The target was the phage ABA sandwich domain-containing protein from Rossellomorea marisflavi.

Target sequence: MVKYKETHPHLVYEEGSIEEIEMIEEEIIRHILKWEKPEGKEFYKTPHGQYVFSSFQPMRKHSDAMYLFSKFNHIELEKEDNKYYACIYTSESDESGELIFFVESTKIETAISLAAYESIKYYKK

Starting binder sequence: ELLLIPPNEDEGFLFYDPKNGEPIYIPPSDLDFDTGRDRIRITIYKKDGVKYLDLENELGEEFTFVLAPNAPFFPSFVVFIFELFRRRR

A model of the two together, with the target as the first chain:
């Protein structure tokens, strides 16, 4: 009967300190993108051996959030009534996965990035 | 072949038209997800090893694109795609 179920608390997050935002972004870089920062260097190295010399700020930059969104195999973003809802699923199929996270925010960057961040915690357990 | 381009706001996004397989390069601009519509849904999913981008507007119309595995990493496509479909009305 139930095709999807919520396995985590509904998160509404609209504010955070800059320190919290930067921590979330660094965790995403490290655990989702898997970029490495060589010691004493001002750049990241991607898993494919490429170099990134600019910042990546998915909590604050729309293009960075959409890039992050594109890295998931099954993610849904819905805008309704000036709110954004980001949903990450366990299955690659759009028809059969369990909902891992449901994040609601008035900011698209927050919805995508918090869902991504929370997905790290899910897979660690 | 594939070049991972560093994130920046001036890069466009590359995806493929599923009807003809030709890449569609969307010129860079600030991507604005707010298209003025009350409801939209964007879904990325993978089927048989191919990644798709599915767009659904408030009228229930769905448009499906193949998301290129080697696409540039700075998509400016959602608003642009909706504007393209709006113009075809």
């Amino acid at each position: 009967m139930v095709k999807y179920k919520e396995t985590h608390p509904h998160l509404v997050y609209e504010e955070g300190s800059i320190e919290e935002i930067e921590m979330i972004e660094e965790e995403i870089i490290r655990h989702i993108l898997k970029w490495e920062k060589p010691e004493g260097k001002e750049f990241y190295k991607t898993p494919h051996g490429q170099y990134v010399f600019s910042s990546f700020q998915p909590m604050r930059k729309h293009s960075d959030a959409m890039y992050l969104f594109s890295k998931f195999n099954h993610i849904e973003l819905e805008k309704e009534d000036n709110k954004y809802y980001a949903c990450i699923y366990t299955s690659e199929s759009d028809e059969s996965g369990e909902l891992i996270f449901f994040v609601e925010s008035t900011k698209i960057e927050t919805a995508i990035s918090l869902a991504a961040y929370e997905s790290i915690k899910y897979y660690k357990k | 072949e594939l070049l991972l381009i560093p994130p920046n706001e001036d890069e466009g996004f590359l995806f493929y038209d599923p009807k003809n397989g030709e890449p569609i390069y969307i010129p860079p601009s600030d991507l604005d997800f707010d298209t003025g519509r009350d409801r939209i849904r964007i879904t990325i999913y993978k089927k048989d090893g191919v990644k798709y981008l599915d767009l659904e507007n408030e009228l229930g119309e769905e448009f499906t694109f193949v998301l290129a595995p080697n696409a540039p990493f700075f998509p400016s496509f959602v608003v642009f795609i909706f504007e393209l479909f709006r113009r075809r009305r």

All structures and binding changes described here were computed predictions, not experimental observations.

The first variant combined p.Pro7Arg, p.Asn20Thr and p.Leu31Phe in the binder's loops. Pro7 had rested on target Trp35, Asn20 had no steady contact, and Leu31 had met target His62 and Met66. Binding was expected to be about the same, so the parent sequence stayed. The pose shifted, and none of the new residues held a steady contact.

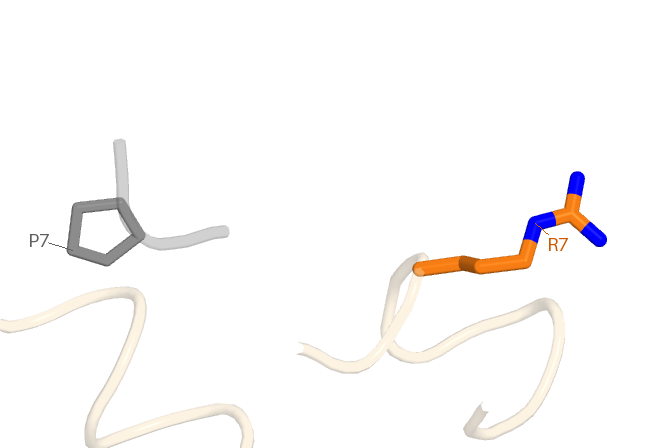
The p.Pro7Arg change, with the old binder overlaid on the new pose (old side chain gray, new orange, and target residues, when near enough to appear, blue). Throughout, dashed lines are the polar contacts of just the one model drawn; the text follows the consensus of the predictions, so the two can differ.

Next came p.Ile5Leu, p.Ile24Gly and p.Pro28Phe, at positions without steady target contacts. This variant was expected to be a stronger binder and became the parent sequence. Loop residue Phe28 settled against target Met66 and Ser70, and Leu5 grazed target Tyr51, although binder Asp34 lost its salt bridge to target Lys79. Covering the target's helix with an aromatic ring plausibly helped, but that change was not isolated.

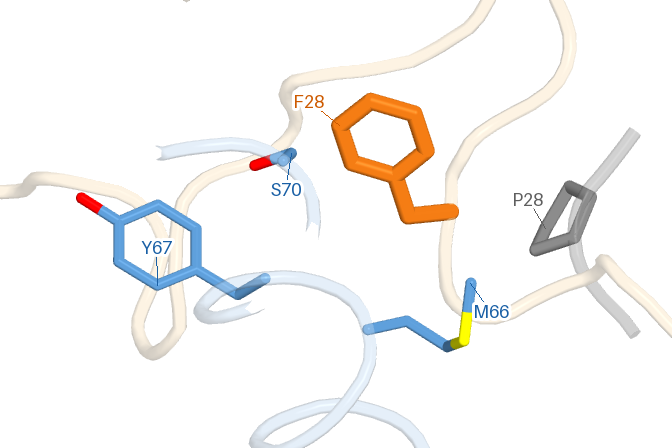
The p.Pro28Phe change beside target Met66, Tyr67 and Ser70, with the old binder overlaid on the new pose.

In p.Leu2Glu, p.Leu3Thr and p.Leu31Phe, loosely engaged loop leucines were replaced: Leu2 had no steady partner, Leu3 had brushed target Tyr51 and Phe53, and Leu31 had only skimmed target His62 and Met66. A stronger binder was expected, and all three were kept. Phe31 made a backbone hydrogen bond to His62 and lay against Met66, as did binder Phe13. A hydrophobic cluster with the recently added Phe28 could explain why Phe31 engaged this time.

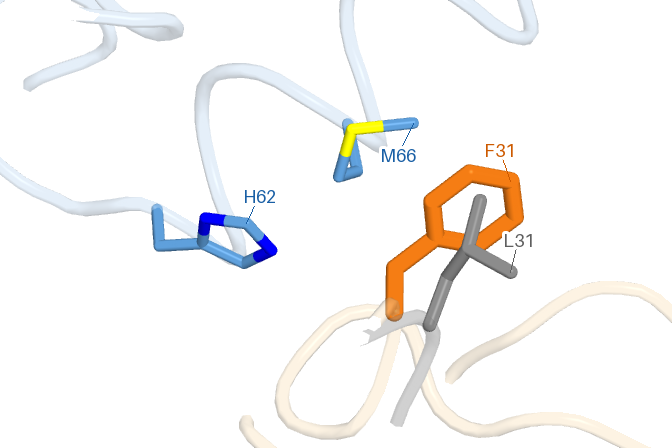
The p.Leu31Phe change beside target His62 and Met66.

The loop changes p.Arg37Met and p.Asp38Pro replaced an arginine without steady contacts and an aspartate that grazed target Lys79, Glu80 and Asp81. The result was expected to be a stronger binder and became the parent sequence. Unchanged contacts left this unexplained, though proline may have stiffened the loop.

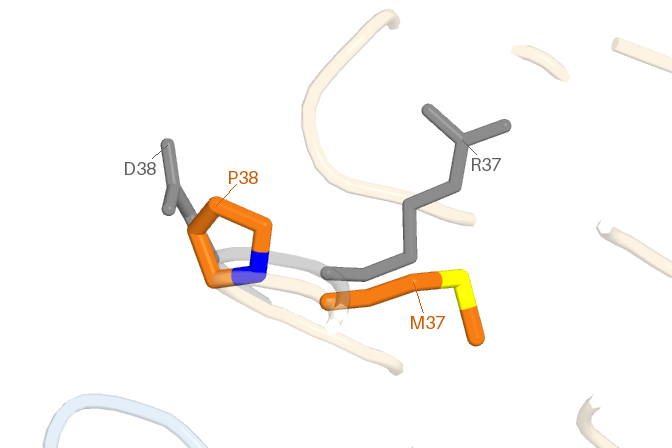
The binder changes p.Asp38Pro and p.Arg37Met.

Another variant carried p.Glu1Lys, p.Phe31Thr and p.Lys51Met. Glu1 had brushed target His48, Phe31 had engaged target His62 and Met66, and strand residue Lys51 had hydrogen-bonded to the backbone of target Ser70 and Phe72. It was expected to be a far weaker binder. No reliable pose emerged. Threonine offers little hydrophobic surface and methionine cannot donate lysine's hydrogen bonds, so either loss could have mattered.

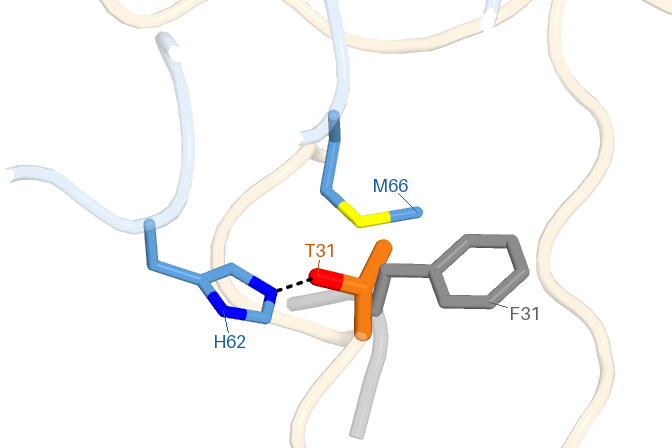
The p.Phe31Thr change with target His62 and Met66.

Before p.Glu2Arg, p.Asp34Glu and p.Pro38Met, these loop positions had made glancing contacts, Glu2 with target Gly49 and Tyr51, the others around target Lys79. The expectation was a weaker binder. Glu34 and Met38 gained backbone hydrogen bonds to target Lys79 and Asp81, but packing against target Phe69, Glu78 and Lys79 was lost elsewhere, perhaps outweighing them.

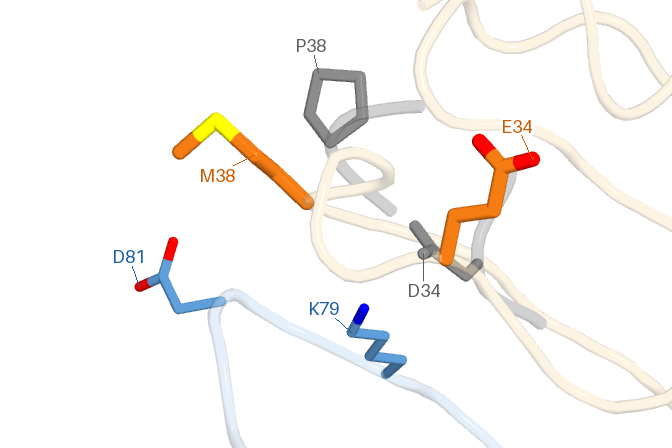
The p.Pro38Met and p.Asp34Glu changes near target Lys79 and Asp81.

The changes p.Phe33Leu, p.Gly36Asp and p.Lys46Phe came together. Phe33 had lain against target Leu77, Lys79 and Tyr84, Gly36 had no steady partner, and Lys46 had paired with the backbone of target Asn73 and Glu92. This combination was expected to be a weaker binder. Leu33 kept similar contacts, while Phe46 lost the Asn73 hydrogen bond. Removing a positive charge near Glu92, or a flexible loop glycine, may have hurt.

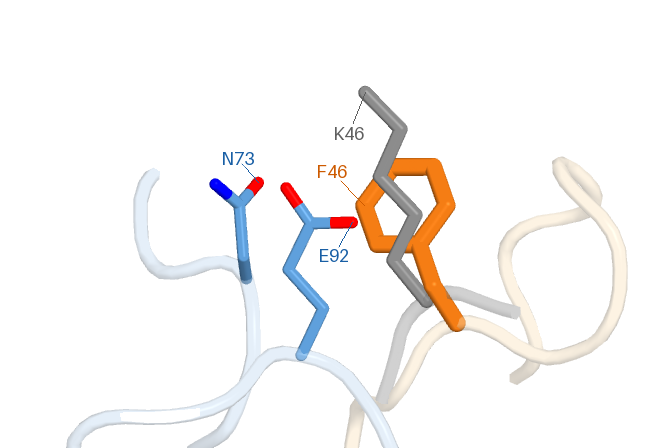
The p.Lys46Phe change beside target Asn73 and Glu92.

With p.Glu1Tyr and p.Phe28Asp, the binder exchanged a glutamate grazing target His48 and a ring spanning target Ser63, Met66, Tyr67 and Ser70. A far weaker binder was expected. The pose moved: Tyr1 reached target Lys41 and Phe43, Asp28 made a backbone hydrogen bond to target His62, and binder Phe13 left the helix. A small charged side chain probably disrupted the hydrophobic cluster.

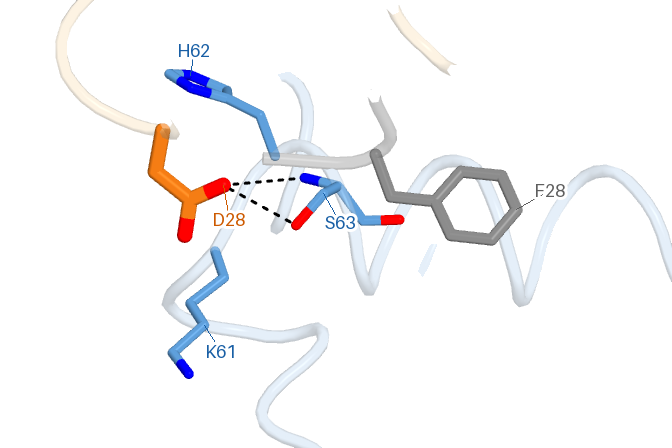
The p.Phe28Asp change near target Lys61, His62 and Ser63, with the old binder overlaid on the new pose.

Then came p.Glu11Arg, p.Phe31Trp and p.Lys51Ile. Glu11 had skimmed target Tyr67, Phe31 had covered target Met66, and Lys51 had bonded to the target backbone. The variant was expected to be a much weaker binder, and it could not be placed with confidence. Tryptophan may have been too bulky, or losing the lysine's amino group may have been enough.

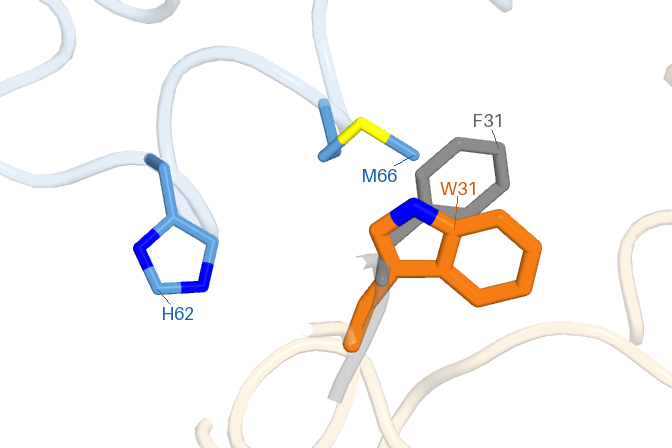
The p.Phe31Trp change with target His62 and Met66.

Both p.Ile40Leu and p.Thr43Pro fell in the binder's third strand, where Ile40 had paired with target Lys79 and Thr43 had touched target Glu76. This pair was expected to give a far weaker binder. No dependable pose was found. Proline was the likelier cause, since it lacks a backbone NH and tends to distort strands.

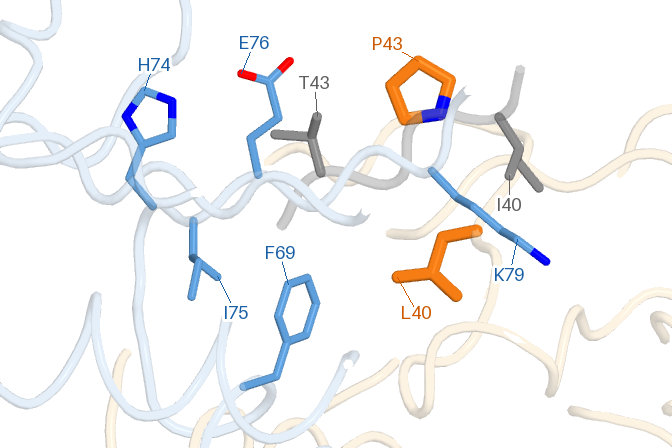
The p.Thr43Pro and p.Ile40Leu changes overlaid on the earlier pose, with target Phe69, His74, Ile75, Glu76 and Lys79.

The next set was p.Glu1Gln, p.Glu11Asp and p.Ile42Val. The glutamates had brushed target His48 and Tyr67, while Ile42 had touched target Phe69 and paired with target Leu77. A weaker binder was expected. Gln1 and Asp11 had no steady contacts, and Val42 kept both of its own. The contacts explained little, though the smaller valine may have fitted less snugly.

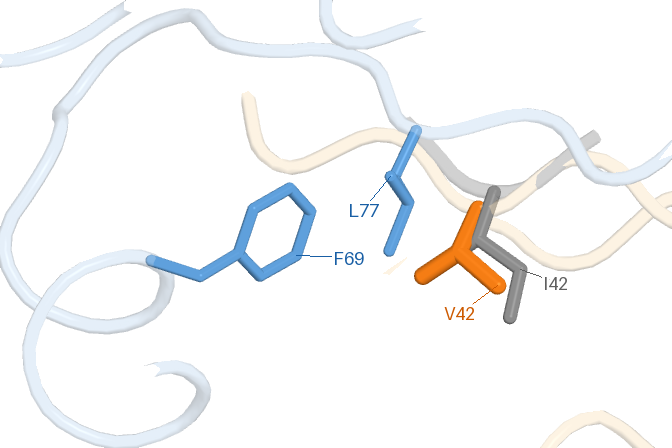
The p.Ile42Val change beside target Phe69 and Leu77.

The changes p.Phe31Glu, p.Arg39Tyr and p.Tyr45Glu replaced residues resting, respectively, on target Met66, on Glu78 and Glu80, and on His74. The product was expected to be a far weaker binder. Glu31 disengaged, Glu45 only grazed target Asn73 and His74, and Tyr39 kept arginine's neighbours without its charge. Lost packing and added negative charge near an acidic target strand probably both contributed.

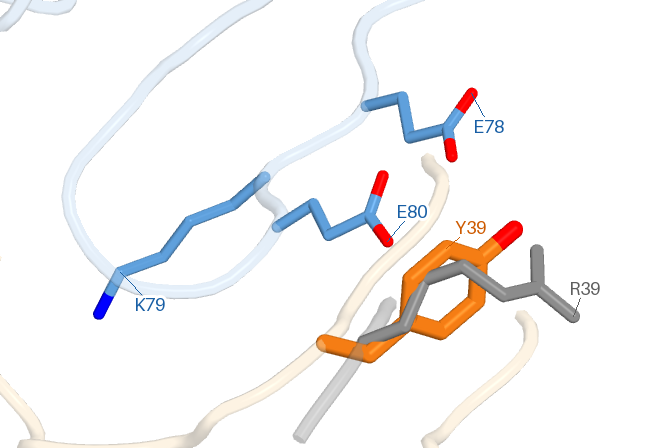
The p.Arg39Tyr change with target Glu78, Lys79 and Glu80.

In the variant with p.Pro7Glu and p.Arg41Lys, the old proline had grazed target Val52, and the arginine had formed salt bridges with target Glu76 and Glu78. It was expected to be a weaker binder. Glu7 had no steady contact, and Lys41 merely leaned on Glu78. The bridges disappeared without compensating contacts, but replacing the loop proline could equally have been responsible.

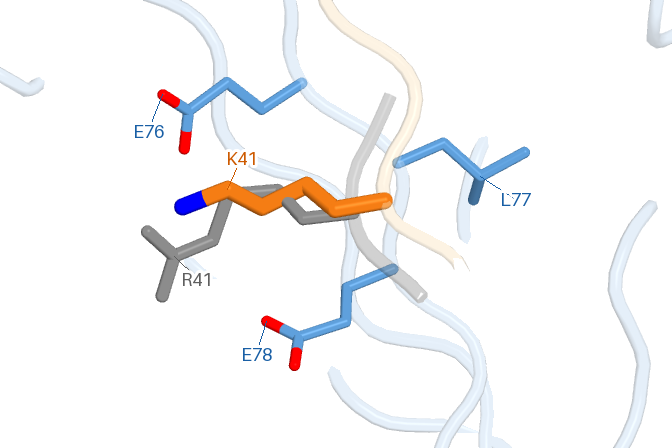
The p.Arg41Lys change beside target Glu76, Leu77 and Glu78.

A further variant joined p.Phe33Leu, p.Arg41Lys and p.Asp48Asn. Phe33 had contacted target Leu77, Lys79 and Tyr84, Arg41 had bridged to target Glu76 and Glu78, and Asp48 had no steady partner. Expected to be a stronger binder, it became the parent sequence. Leu33 lay along target Leu77 to Lys79, Lys41 touched Glu78, binder Thr3 paired with target Tyr51, and binder Leu4 met target Tyr51 and Phe53. These N-terminal gains may have offset the lost bridges. Two of the changes had appeared in variants predicted to be weaker, so the accompanying changes apparently mattered.

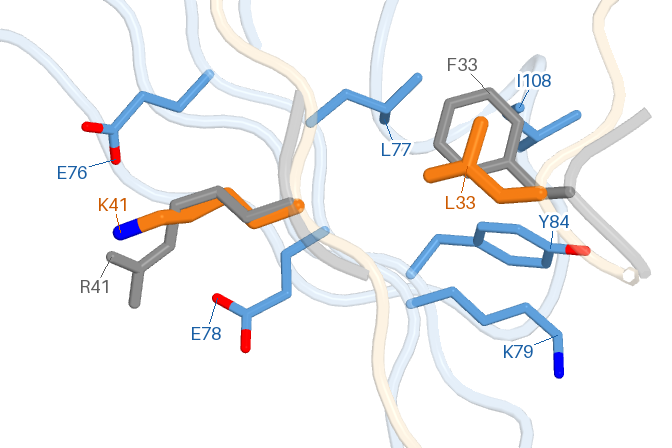
The p.Phe33Leu and p.Arg41Lys changes with target Glu76 to Lys79, Tyr84 and Ile108.

For p.Pro7Ile and p.Lys46Ile, the old proline had skimmed target Ser54 and the lysine had paired with target Asn73. A weaker binder was expected. Ile7 reached target Trp35 and Val52, and Ile46 added target Glu92, but binder Leu5 lost Trp35 and Val52, and binder Asn8 left target Tyr67. Ile7 may simply have displaced Leu5, while position 46 again lost its charge.

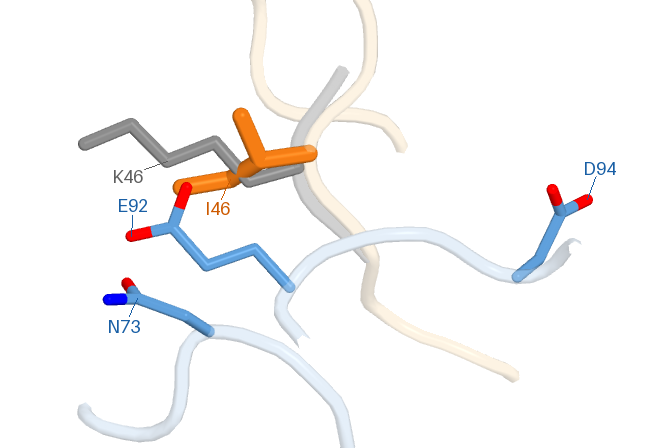
The p.Lys46Ile change near target Asn73, Glu92 and Asp94.

The pair p.Asp32Ala and p.Ile40Val altered a loop aspartate brushing target His62 and Tyr84 and the isoleucine paired with target Lys79. This variant was expected to be a weaker binder. Val40 kept the pairing and Ala32 still grazed His62, but binder Thr3 and Leu4 lost their hold on target Tyr51 and Phe53, possibly outweighing gains elsewhere.

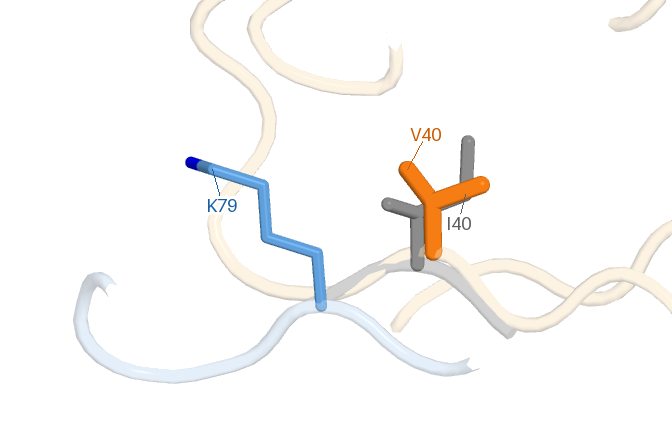
The p.Ile40Val change beside target Lys79.

The best design was therefore the variant that added p.Phe33Leu, p.Arg41Lys and p.Asp48Asn to the changes already kept. It was expected to be a far stronger binder than the starting design, with a confidently predicted interface.

Final binder sequence: EETLLPPNEDEGFLFYDPKNGEPGYIPFSDFDLDTGMPRIKITIYKKNGVKYLDLENELGEEFTFVLAPNAPFFPSFVVFIFELFRRRR

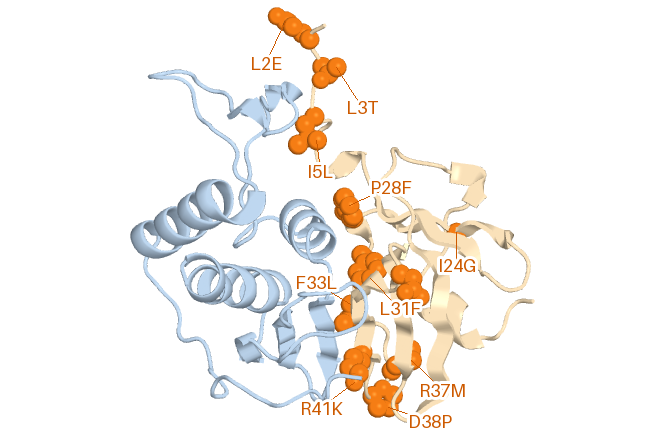
The final complex, with the target pale blue, the binder pale orange and side chains differing from the start as orange spheres.

Overall, the predictions favored a binder strand whose Ile40, Ile42, Ile44 and Lys46 paired with the backbone of target Lys79, Leu77, Ile75 and Asn73, with Ile42 and Ile44 covering target Phe69. They also favored phenylalanines at binder positions 13, 28 and 31 around target Met66, and an N-terminal segment laying Leu4 and Leu5 on target Trp35 and Tyr51 to Phe53. Binder position 33 suited a hydrophobic side chain beside target Leu77, Arg39 complemented target Glu78 and Glu80, and Lys51 supplied hydrogen bonds to the backbone of target Ser70 and Phe72.

The predictions disfavored proline within the pairing strand, small polar or acidic residues at binder positions 28 and 31, and hydrophobic replacements for binder Lys46 or Lys51. Variants that trimmed binder Ile40 or Ile42 to valine also fared worse. Because every variant carried several changes, each of these preferences remained an inference.